Target, methylmalonyl-CoA epimerase: MRVLDVDHIAIAVRDLNKAIETFKSILGVEPLKVEEVPEEKVRIAMFKVGNIHIELLEATDPESSVAKFIEKRGEGLHHIAFRVENVDEVSKELRSKGFSVVYDQPRVVAGGKRIINFVHPKSAHGVLIEVVERRG
Starting binder, a 65-residue minibinder: SDDDDFYTNFLFATLLPHLKNPEFARLFRKFLSTGDESYLEKAIEIAKKDKEAREHIRLYFKFKK

Structure prediction before any mutation:
Amino acid sequence: MRVLDVDHIAIAVRDLNKAIETFKSILGVEPLKVEEVPEEKVRIAMFKVGNIHIELLEATDPESSVAKFIEKRGEGLHHIAFRVENVDEVSKELRSKGFSVVYDQPRVVAGGKRIINFVHPKSAHGVLIEVVERRG
Amino acid sequence: SDDDDFYTNFLFATLLPHLKNPEFARLFRKFLSTGDESYLEKAIEIAKKDKEAREHIRLYFKFKK
């Protein structure tokens, strides 16, 4: 089973407004939207570049996983999500190759629109990798 | 090691928004951020009646050690 494309890239930043200006300049486009997600304690700016989203994540609370990430690693790549045709099949293949795949059974989220799994950063050079299957 | 603990905590904090029970997610996030086991104990009480929360805890400790 193969990866179809990059679904999204999430980047931890200290100052969302500054990061928006930086990425506008690099990408040559405006963000698609900026929103706060209180349950995650983050603000998110989303850019669409071709078929993928670039997501800039700013913590709104020191307990946010984004704040803890920045405290330990600084600003930078938070995670990458790859779109796959079948997460269950990809999960089994990755596990057979010795990767630390998180969910025994892929997780259905977003009201059934997405099926996801993750590779633990310890088996991916410190990068949190998501695999995602989109339904609809 | 310290890096392995960080990666596991980072991962399992990142997974919390996918869970349906917001009070479990709040308590587990506080446990991860503070190391205070009283939050874990409260999260476990919720997990007794919540299959999704139980699985989250099980996986956390599986990857912790």
Read every claim about binding here as a prediction, because the structures and the outcomes alike are computed from models, not measured.

Problem: Start with two substitutions made together on the starting binder, T14V in helix 1 and S33E in helix 2. Is their predicted effect on affinity positive, negative or null?

Solution: Negative, by prediction, so the starting binder remains the incumbent. In it, the binder's Thr14 rests against the target's His78 and Leu128, while the binder's Ser33 touches the target's Glu63. The variant has no pose reliable enough to show its new contacts. One likely factor is charge: S33E sets a second acid near the target's Glu63, and like charges repel. The two substitutions came together, so neither can be blamed alone.

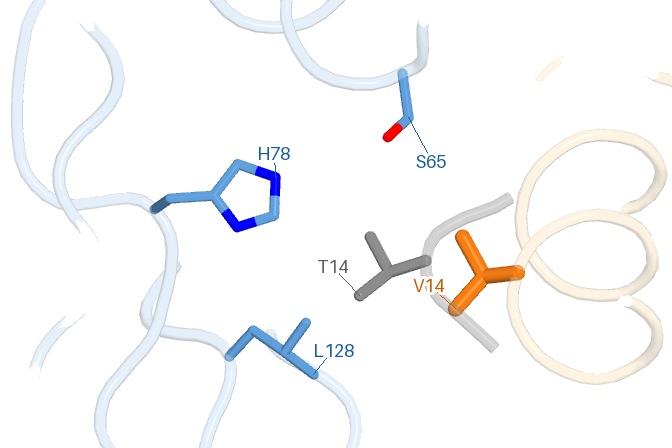
The binder's T14V, with the old side chain in gray and the new one in orange, laid onto the earlier design's pose beside the target's Ser65, His78 and Leu128 in blue. Only one of the repeated predictions is pictured each time, with dashes for its possible hydrogen bonds; only those that persist from model to model count as bonds in the text.

Problem: The next step goes back to the incumbent and changes three residues of helix 1: D4P, T14H and L15M. Can I order this triple without worrying about losing binding?

Solution: Yes, binding is expected to hold steady; with no gain, the incumbent stays. Asp4 makes only marginal contact with the target's His120 and Lys122. Thr14 lies on the target's His78 and Leu128, and Leu15 on its Tyr103 and Phe118. The variant's own contacts can't be read with confidence, so they don't explain the result. L15M does keep a greasy side chain against greasy neighbors, which may help, but a level total could also hide effects that cancel.

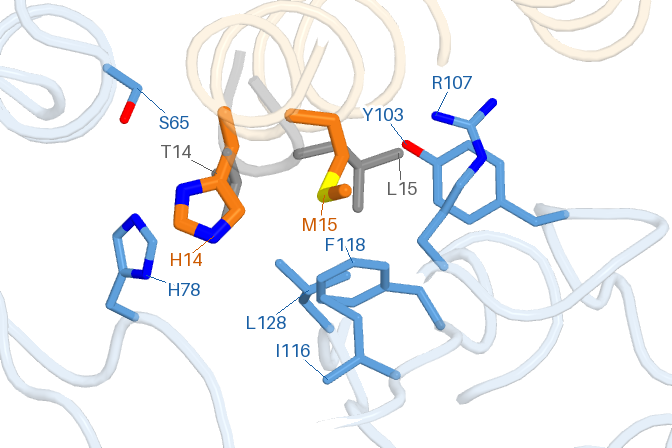
The binder's L15M and T14H near the target's His78, Tyr103, Phe118 and Leu128.

Problem: Now a single substitution in the middle of helix 1, L11Q. Would it hurt how this binder is predicted to stick to the target?

Solution: Yes, it's predicted to hurt, and the incumbent stands. Leu11 is one of the busiest residues in the interface, touching the target's Val102, Phe118, His120, Pro121 and Leu128. The model doesn't settle on a placement for Gln11. The probable reason is polarity: glutamine brings a polar group to a largely greasy patch.

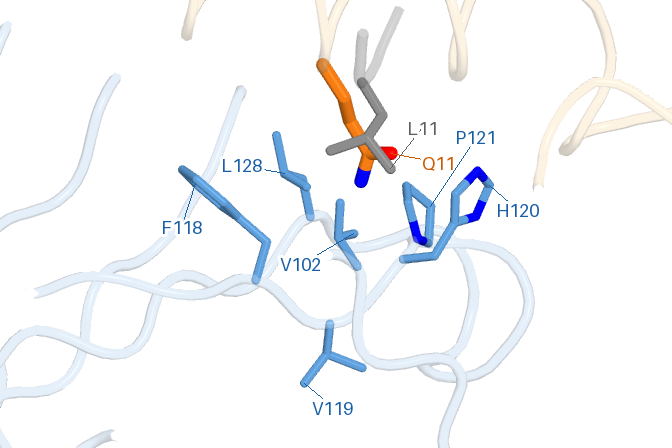
The binder's L11Q among the target's Val102, Phe118, His120, Pro121 and Leu128.

Problem: L11Q returns in the next step, joined by Y7F in helix 1 and K30A in helix 2. Would you be so kind as to tell me whether this variant is predicted to bind more tightly or more loosely than the incumbent?

Solution: More loosely, unfortunately, and it is set aside. In the incumbent, Tyr7 hydrogen-bonds to the target's Arg73 and lies against its Pro121 and Gly126, and Lys30 forms a salt bridge with the target's Glu63. Phenylalanine has no hydroxyl and alanine has no charge, so both of those polar links should go. Yet L11Q is predicted to weaken binding by itself, so this step can't show whether the other two add to the harm.

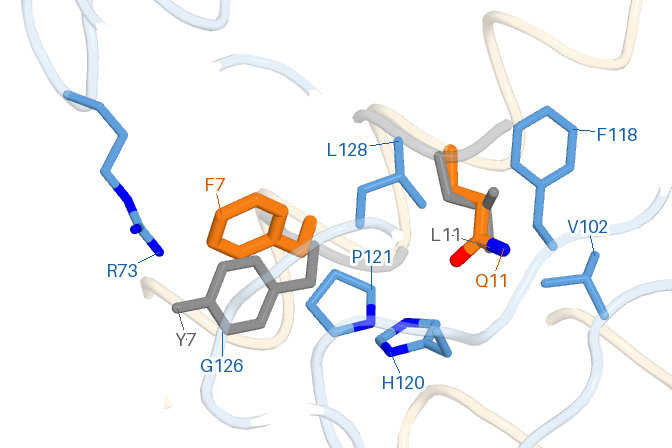
The binder's L11Q and Y7F near the target's Arg73, Phe118, Pro121 and Gly126.

Problem: Move to helix 4 and try L59K. Is the predicted effect on affinity positive, negative or null?

Solution: Negative, so the incumbent is unchanged. Leu59 sits on the target's Val102 and Tyr103. No dependable pose shows where Lys59 would go. A likely reason is that lysine puts a charge where the neighbors offer mostly greasy surface.

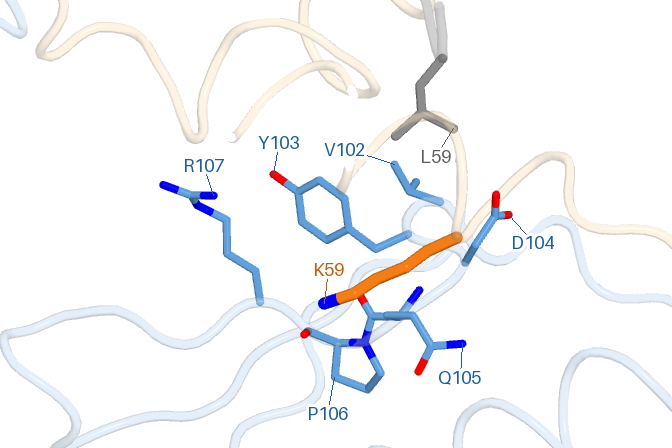
The binder's L59K, laid onto the earlier design's pose, near the target's Val102, Tyr103 and Asp104.

Problem: Back in helix 1, the next step is L15I alone. Can I order it without worrying about losing binding?

Solution: Yes, binding should hold about steady, though with no gain to carry forward. Ile15 keeps both of Leu15's contacts, with the target's Tyr103 and Phe118. Elsewhere, the binder's Asp4 picks up the target's Lys122 and its Pro17 picks up Glu39, while its Leu59 lets go of Val102. Leucine and isoleucine are equally greasy and equal in size, which probably explains the level result.

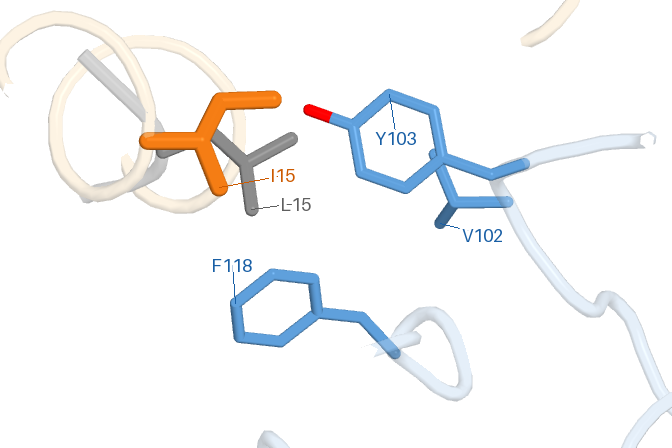
The binder's L15I beside the target's Val102, Tyr103 and Phe118.

Problem: Near the start of helix 1, consider F6Y, which adds a single hydroxyl. Would it hurt how this binder is predicted to stick to the target?

Solution: Yes, the prediction is weaker binding, and the incumbent keeps its Phe6. That ring lies against the target's Phe69, Lys72 and Arg73. Tyr6 is still aromatic, but its contacts can't be assigned with confidence. The added polar group may be unwelcome here, though the model doesn't show how.

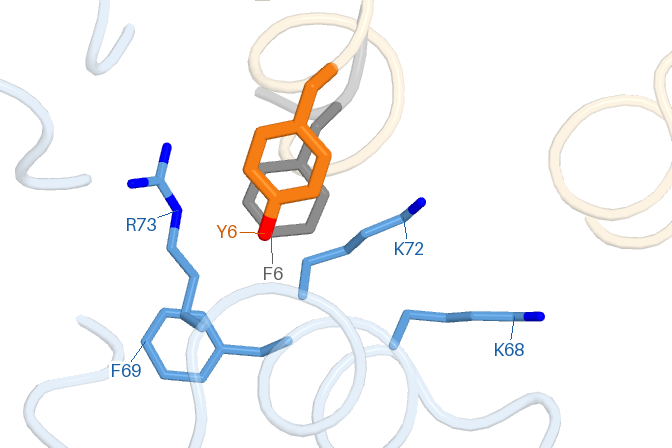
The binder's F6Y near the target's Phe69, Lys72 and Arg73.

Problem: Toward the far end of helix 1, the next step is P17N. Would you kindly tell me whether the variant is predicted to bind more tightly or more loosely than the incumbent?

Solution: Far more tightly, by prediction, and P17N becomes part of the new incumbent. At position 17 itself little changes, since both Pro17 and Asn17 touch the target's Glu40. The gains lie nearby: the binder's Ala13 now meets the target's Ser65, Thr14 hydrogen-bonds to that same serine, and Arg29 reaches Glu63. Leu59 loses Val102. A polar side chain may suit the charged Glu40 better than proline does, but the contacts don't fully account for so large a gain.

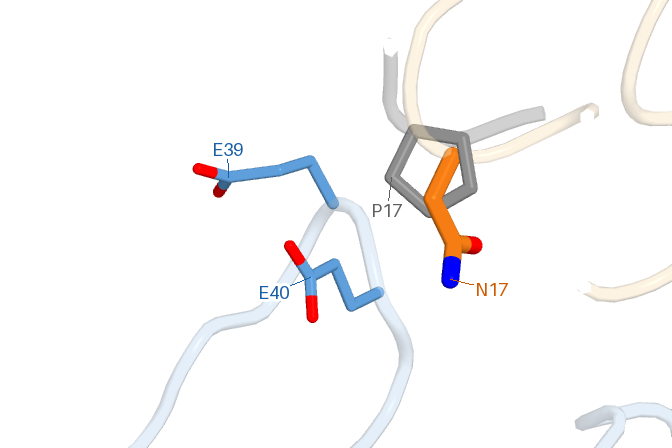
The binder's P17N near the target's Glu39 and Glu40.

Problem: On this new incumbent, two substitutions arrive together, Y7E in helix 1 and K30R in helix 2. Is their predicted effect on affinity positive, negative or null?

Solution: Positive, and both are carried forward. In the incumbent, Tyr7 only touches the target's Pro121 and Gly126. Glu7 keeps Pro121, gives up Gly126 and gains a salt bridge with the target's Arg73. Arg30 does what Lys30 did, bridging to the target's Glu63. The binder's Ser33 also gains a hydrogen bond to the target's Lys68. The new pairing of opposite charges at position 7 is the likeliest source of the gain, but no step separates the two substitutions.

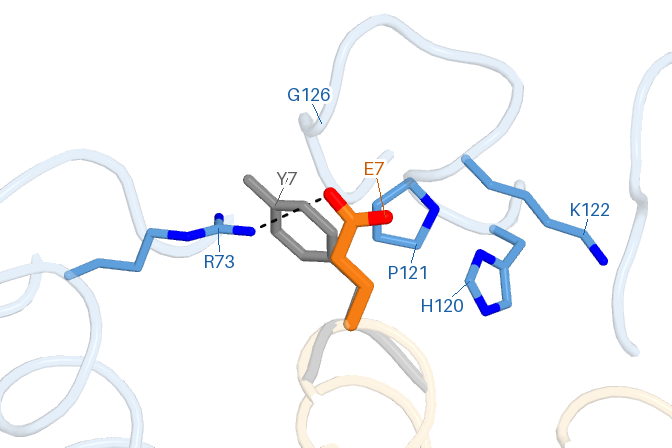
The binder's Y7E near the target's Arg73, Pro121 and Gly126.

Problem: Position 11 comes up again, this time with a larger greasy side chain, L11F. Can I order it without worrying about losing binding?

Solution: No, binding likely drops, and by a large margin, so Leu11 stays in the incumbent. It now touches the target's Val102, Phe118, His120 and Leu128. No trustworthy pose shows how Phe11 would sit. Greasiness is kept here, so size is the natural suspect: the bulkier ring may not fit where leucine does.

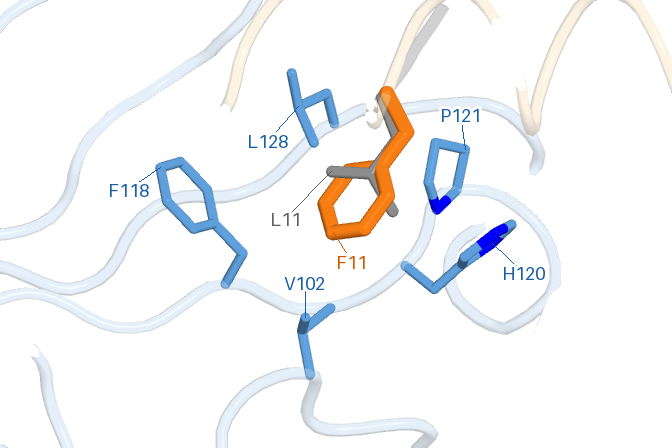
The binder's L11F near the target's Val102, Phe118, His120 and Leu128.

Problem: Two residues further along helix 1, a small side chain grows in A13L. Would that hurt how this binder is predicted to stick to the target?

Solution: No, it should actually help, and Leu13 joins the incumbent. Ala13 touches only the target's Ser65, whereas Leu13 also covers its Lys68. The binder's Phe6 gains contact with that lysine too, and Ser33 now hydrogen-bonds to the target's Glu63. The simplest explanation is size, since a longer side chain covers more of the target.

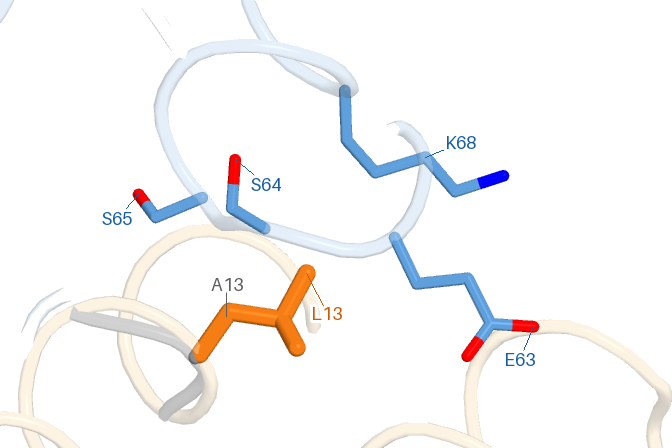
The binder's A13L near the target's Ser65 and Lys68.

Problem: Next, E7W in helix 1 is paired with S33T in helix 2. Would you be so kind as to say whether the variant is predicted to bind more tightly or more loosely than the incumbent?

Solution: More loosely, so the incumbent holds. Trp7 touches more of the target than Glu7 did, reaching Phe69, Arg73, Pro121 and Gly126, but it gives up the salt bridge with Arg73. Thr33 adds Lys68 and drops the hydrogen bond to Glu63. The binder's Phe6 also loses Phe69. Losing the charge opposite Arg73 may outweigh the wider contact, although S33T could share the blame.

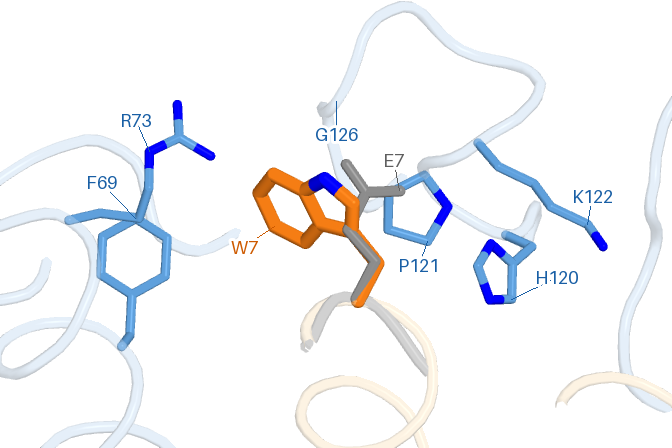
The binder's E7W near the target's Phe69, Arg73, Pro121 and Gly126.

Problem: At the end of helix 1 sits His18, and the next step is H18F. Is the predicted effect on affinity positive, negative or null?

Solution: Negative, and strongly so; the incumbent keeps its histidine. His18 lies on the target's Val109, Ile116 and Phe118. With neighbors this greasy, phenylalanine might look like a natural fit, yet the model finds no convincing pose for it. Phenylalanine lacks histidine's polar nitrogens, which may matter here, but the listed contacts don't show why.

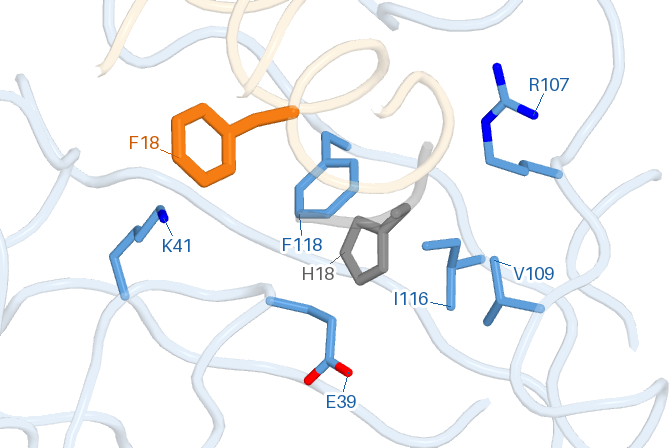
The binder's H18F, laid onto the earlier design's pose, near the target's Val109, Ile116 and Phe118.

Problem: Near the binder's first residue, D2E lengthens an acid without changing its charge. Can I order it without worrying about losing binding?

Solution: Yes, binding should hold steady, but there is no gain to carry forward. Asp2 makes only a glancing contact with the target's Lys72, while Glu2 forms a salt bridge with it. Both side chains are negative, so the lysine probably sees much the same charge either way.

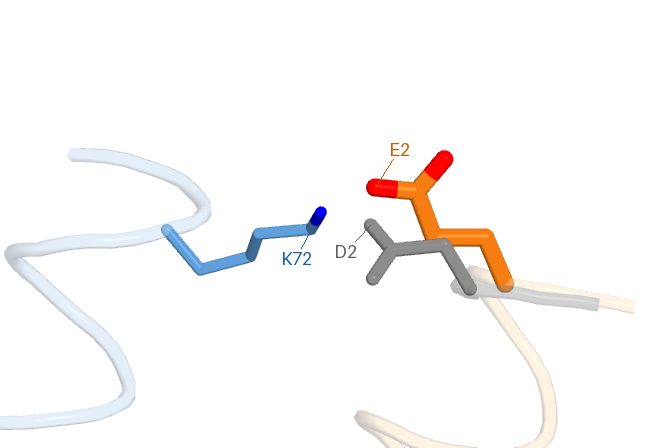
The binder's D2E near the target's Lys72.

Problem: One step now pairs L13I in helix 1 with R58Q in helix 4. Would it hurt how this binder is predicted to stick to the target?

Solution: Yes, it's predicted to hurt badly, and the incumbent is kept. Ile13 still meets the target's Ser65 but loses Lys68. Gln58 has no lasting contact, where Arg58 had a salt bridge with the target's Asp104. The binder's Phe6 also loses Lys68, and Ser33 its hydrogen bond to Glu63. Swapping a positive side chain for a neutral one beside an acid is a likely cost, but the shares of the two substitutions can't be separated.

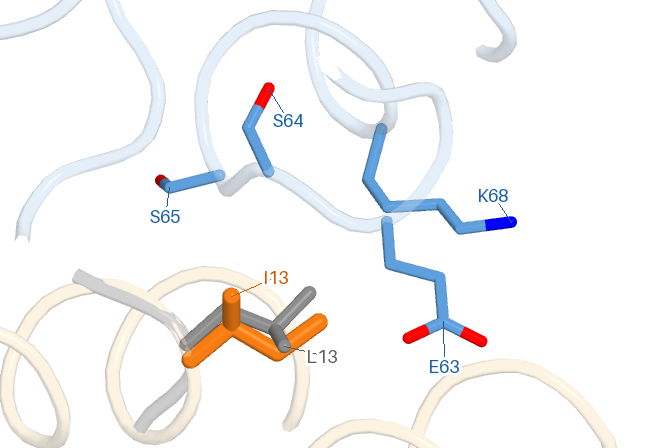
The binder's L13I near the target's Ser65 and Lys68.

Problem: Position 18 is tested once more, now with a smaller greasy side chain, H18V. Would you kindly tell me whether the variant is predicted to bind more tightly or more loosely than the incumbent?

Solution: Far more loosely, and His18 stays. It touches the same three target residues, Val109, Ile116 and Phe118, and Val18 has no pose worth interpreting. Phenylalanine and valine differ in size and aromaticity, but both lack histidine's polar character. That shared loss is the more likely reason.

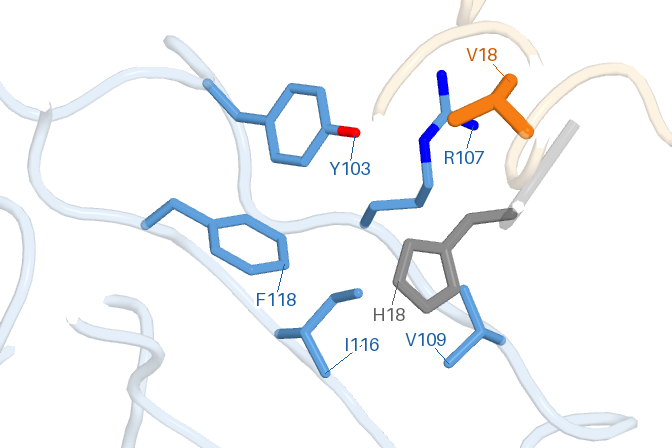
The binder's H18V, laid onto the earlier design's pose, near the target's Val109, Ile116 and Phe118.

Problem: Three substitutions now come at once: N9D and N17K in helix 1, and A25K in helix 2. Is their predicted effect on affinity positive, negative or null?

Solution: Positive, and all three enter the incumbent. Lys25 forms salt bridges with the target's Glu39 and Glu40, where Ala25 touched nothing. Lys17 keeps Asn17's contact with Glu40, and position 9 has no steady contact before or after. The binder's Arg29 gains a hydrogen bond to the backbone of Glu39 and a salt bridge with Glu40, while Ser33 loses its hydrogen bond to Glu63. Positive charge facing two acids probably drives the gain, though no step tests the three apart.

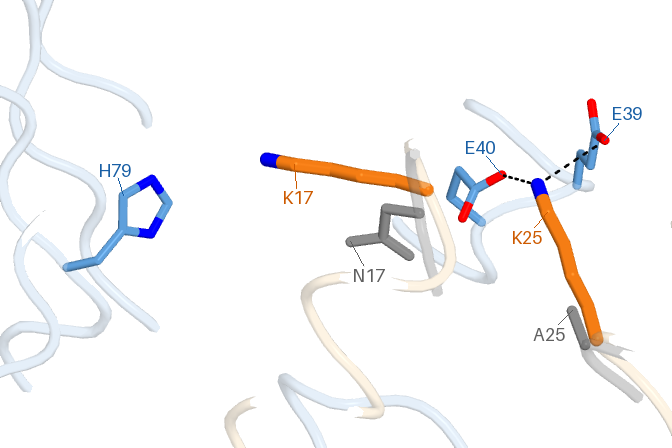
The binder's N17K and A25K near the target's Glu39 and Glu40.

This last incumbent is the best design overall, predicted to bind far better than the starting binder: SDDDDFETDFLFLTLLKHLKNPEFKRLFRRFLSTGDESYLEKAIEIAKKDKEAREHIRLYFKFKK

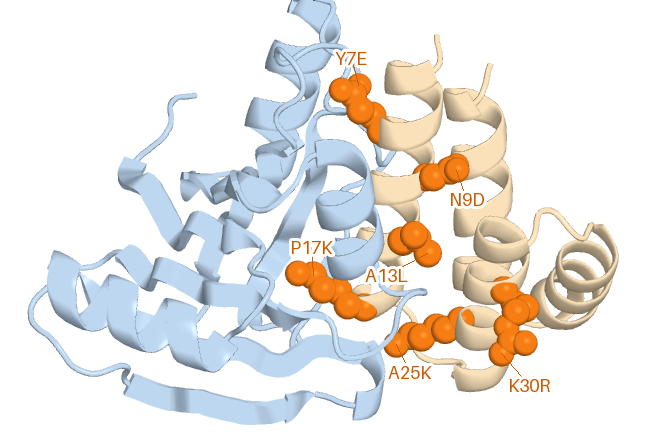
The whole final complex, with the target in pale blue, the binder in pale orange and the side chains that differ from the start as orange spheres.

What does this target want from a binder? The predictions favor a greasy stripe along helix 1 with charges placed around it. Position 11 wants leucine: polar glutamine and bulkier phenylalanine both lose. Position 6 favors phenylalanine over tyrosine. Position 15 tolerates isoleucine in place of leucine, and position 13 gains when alanine grows to leucine. On helix 4, position 59 prefers leucine to lysine.

Position 18 favors histidine, despite its greasy neighbors on the target; phenylalanine and valine both cost a great deal.

Charge should answer charge. An acid at position 7 suits the target's Arg73, and bases at positions 17, 25, 29 and 30 suit its Glu39, Glu40 and Glu63. Arg58 pairs with Asp104 and looks worth keeping. Some of this rests on substitutions made together: Y7E came with K30R, N17K with A25K, and R58Q with L13I. The gain from replacing Pro17 with asparagine, however, was seen alone.

The things to avoid are polar or oversized side chains at position 11, a charge at position 59, and the loss of histidine at position 18. An acid at position 33, near the target's Glu63, is a more tentative warning, since it was tried only alongside T14V.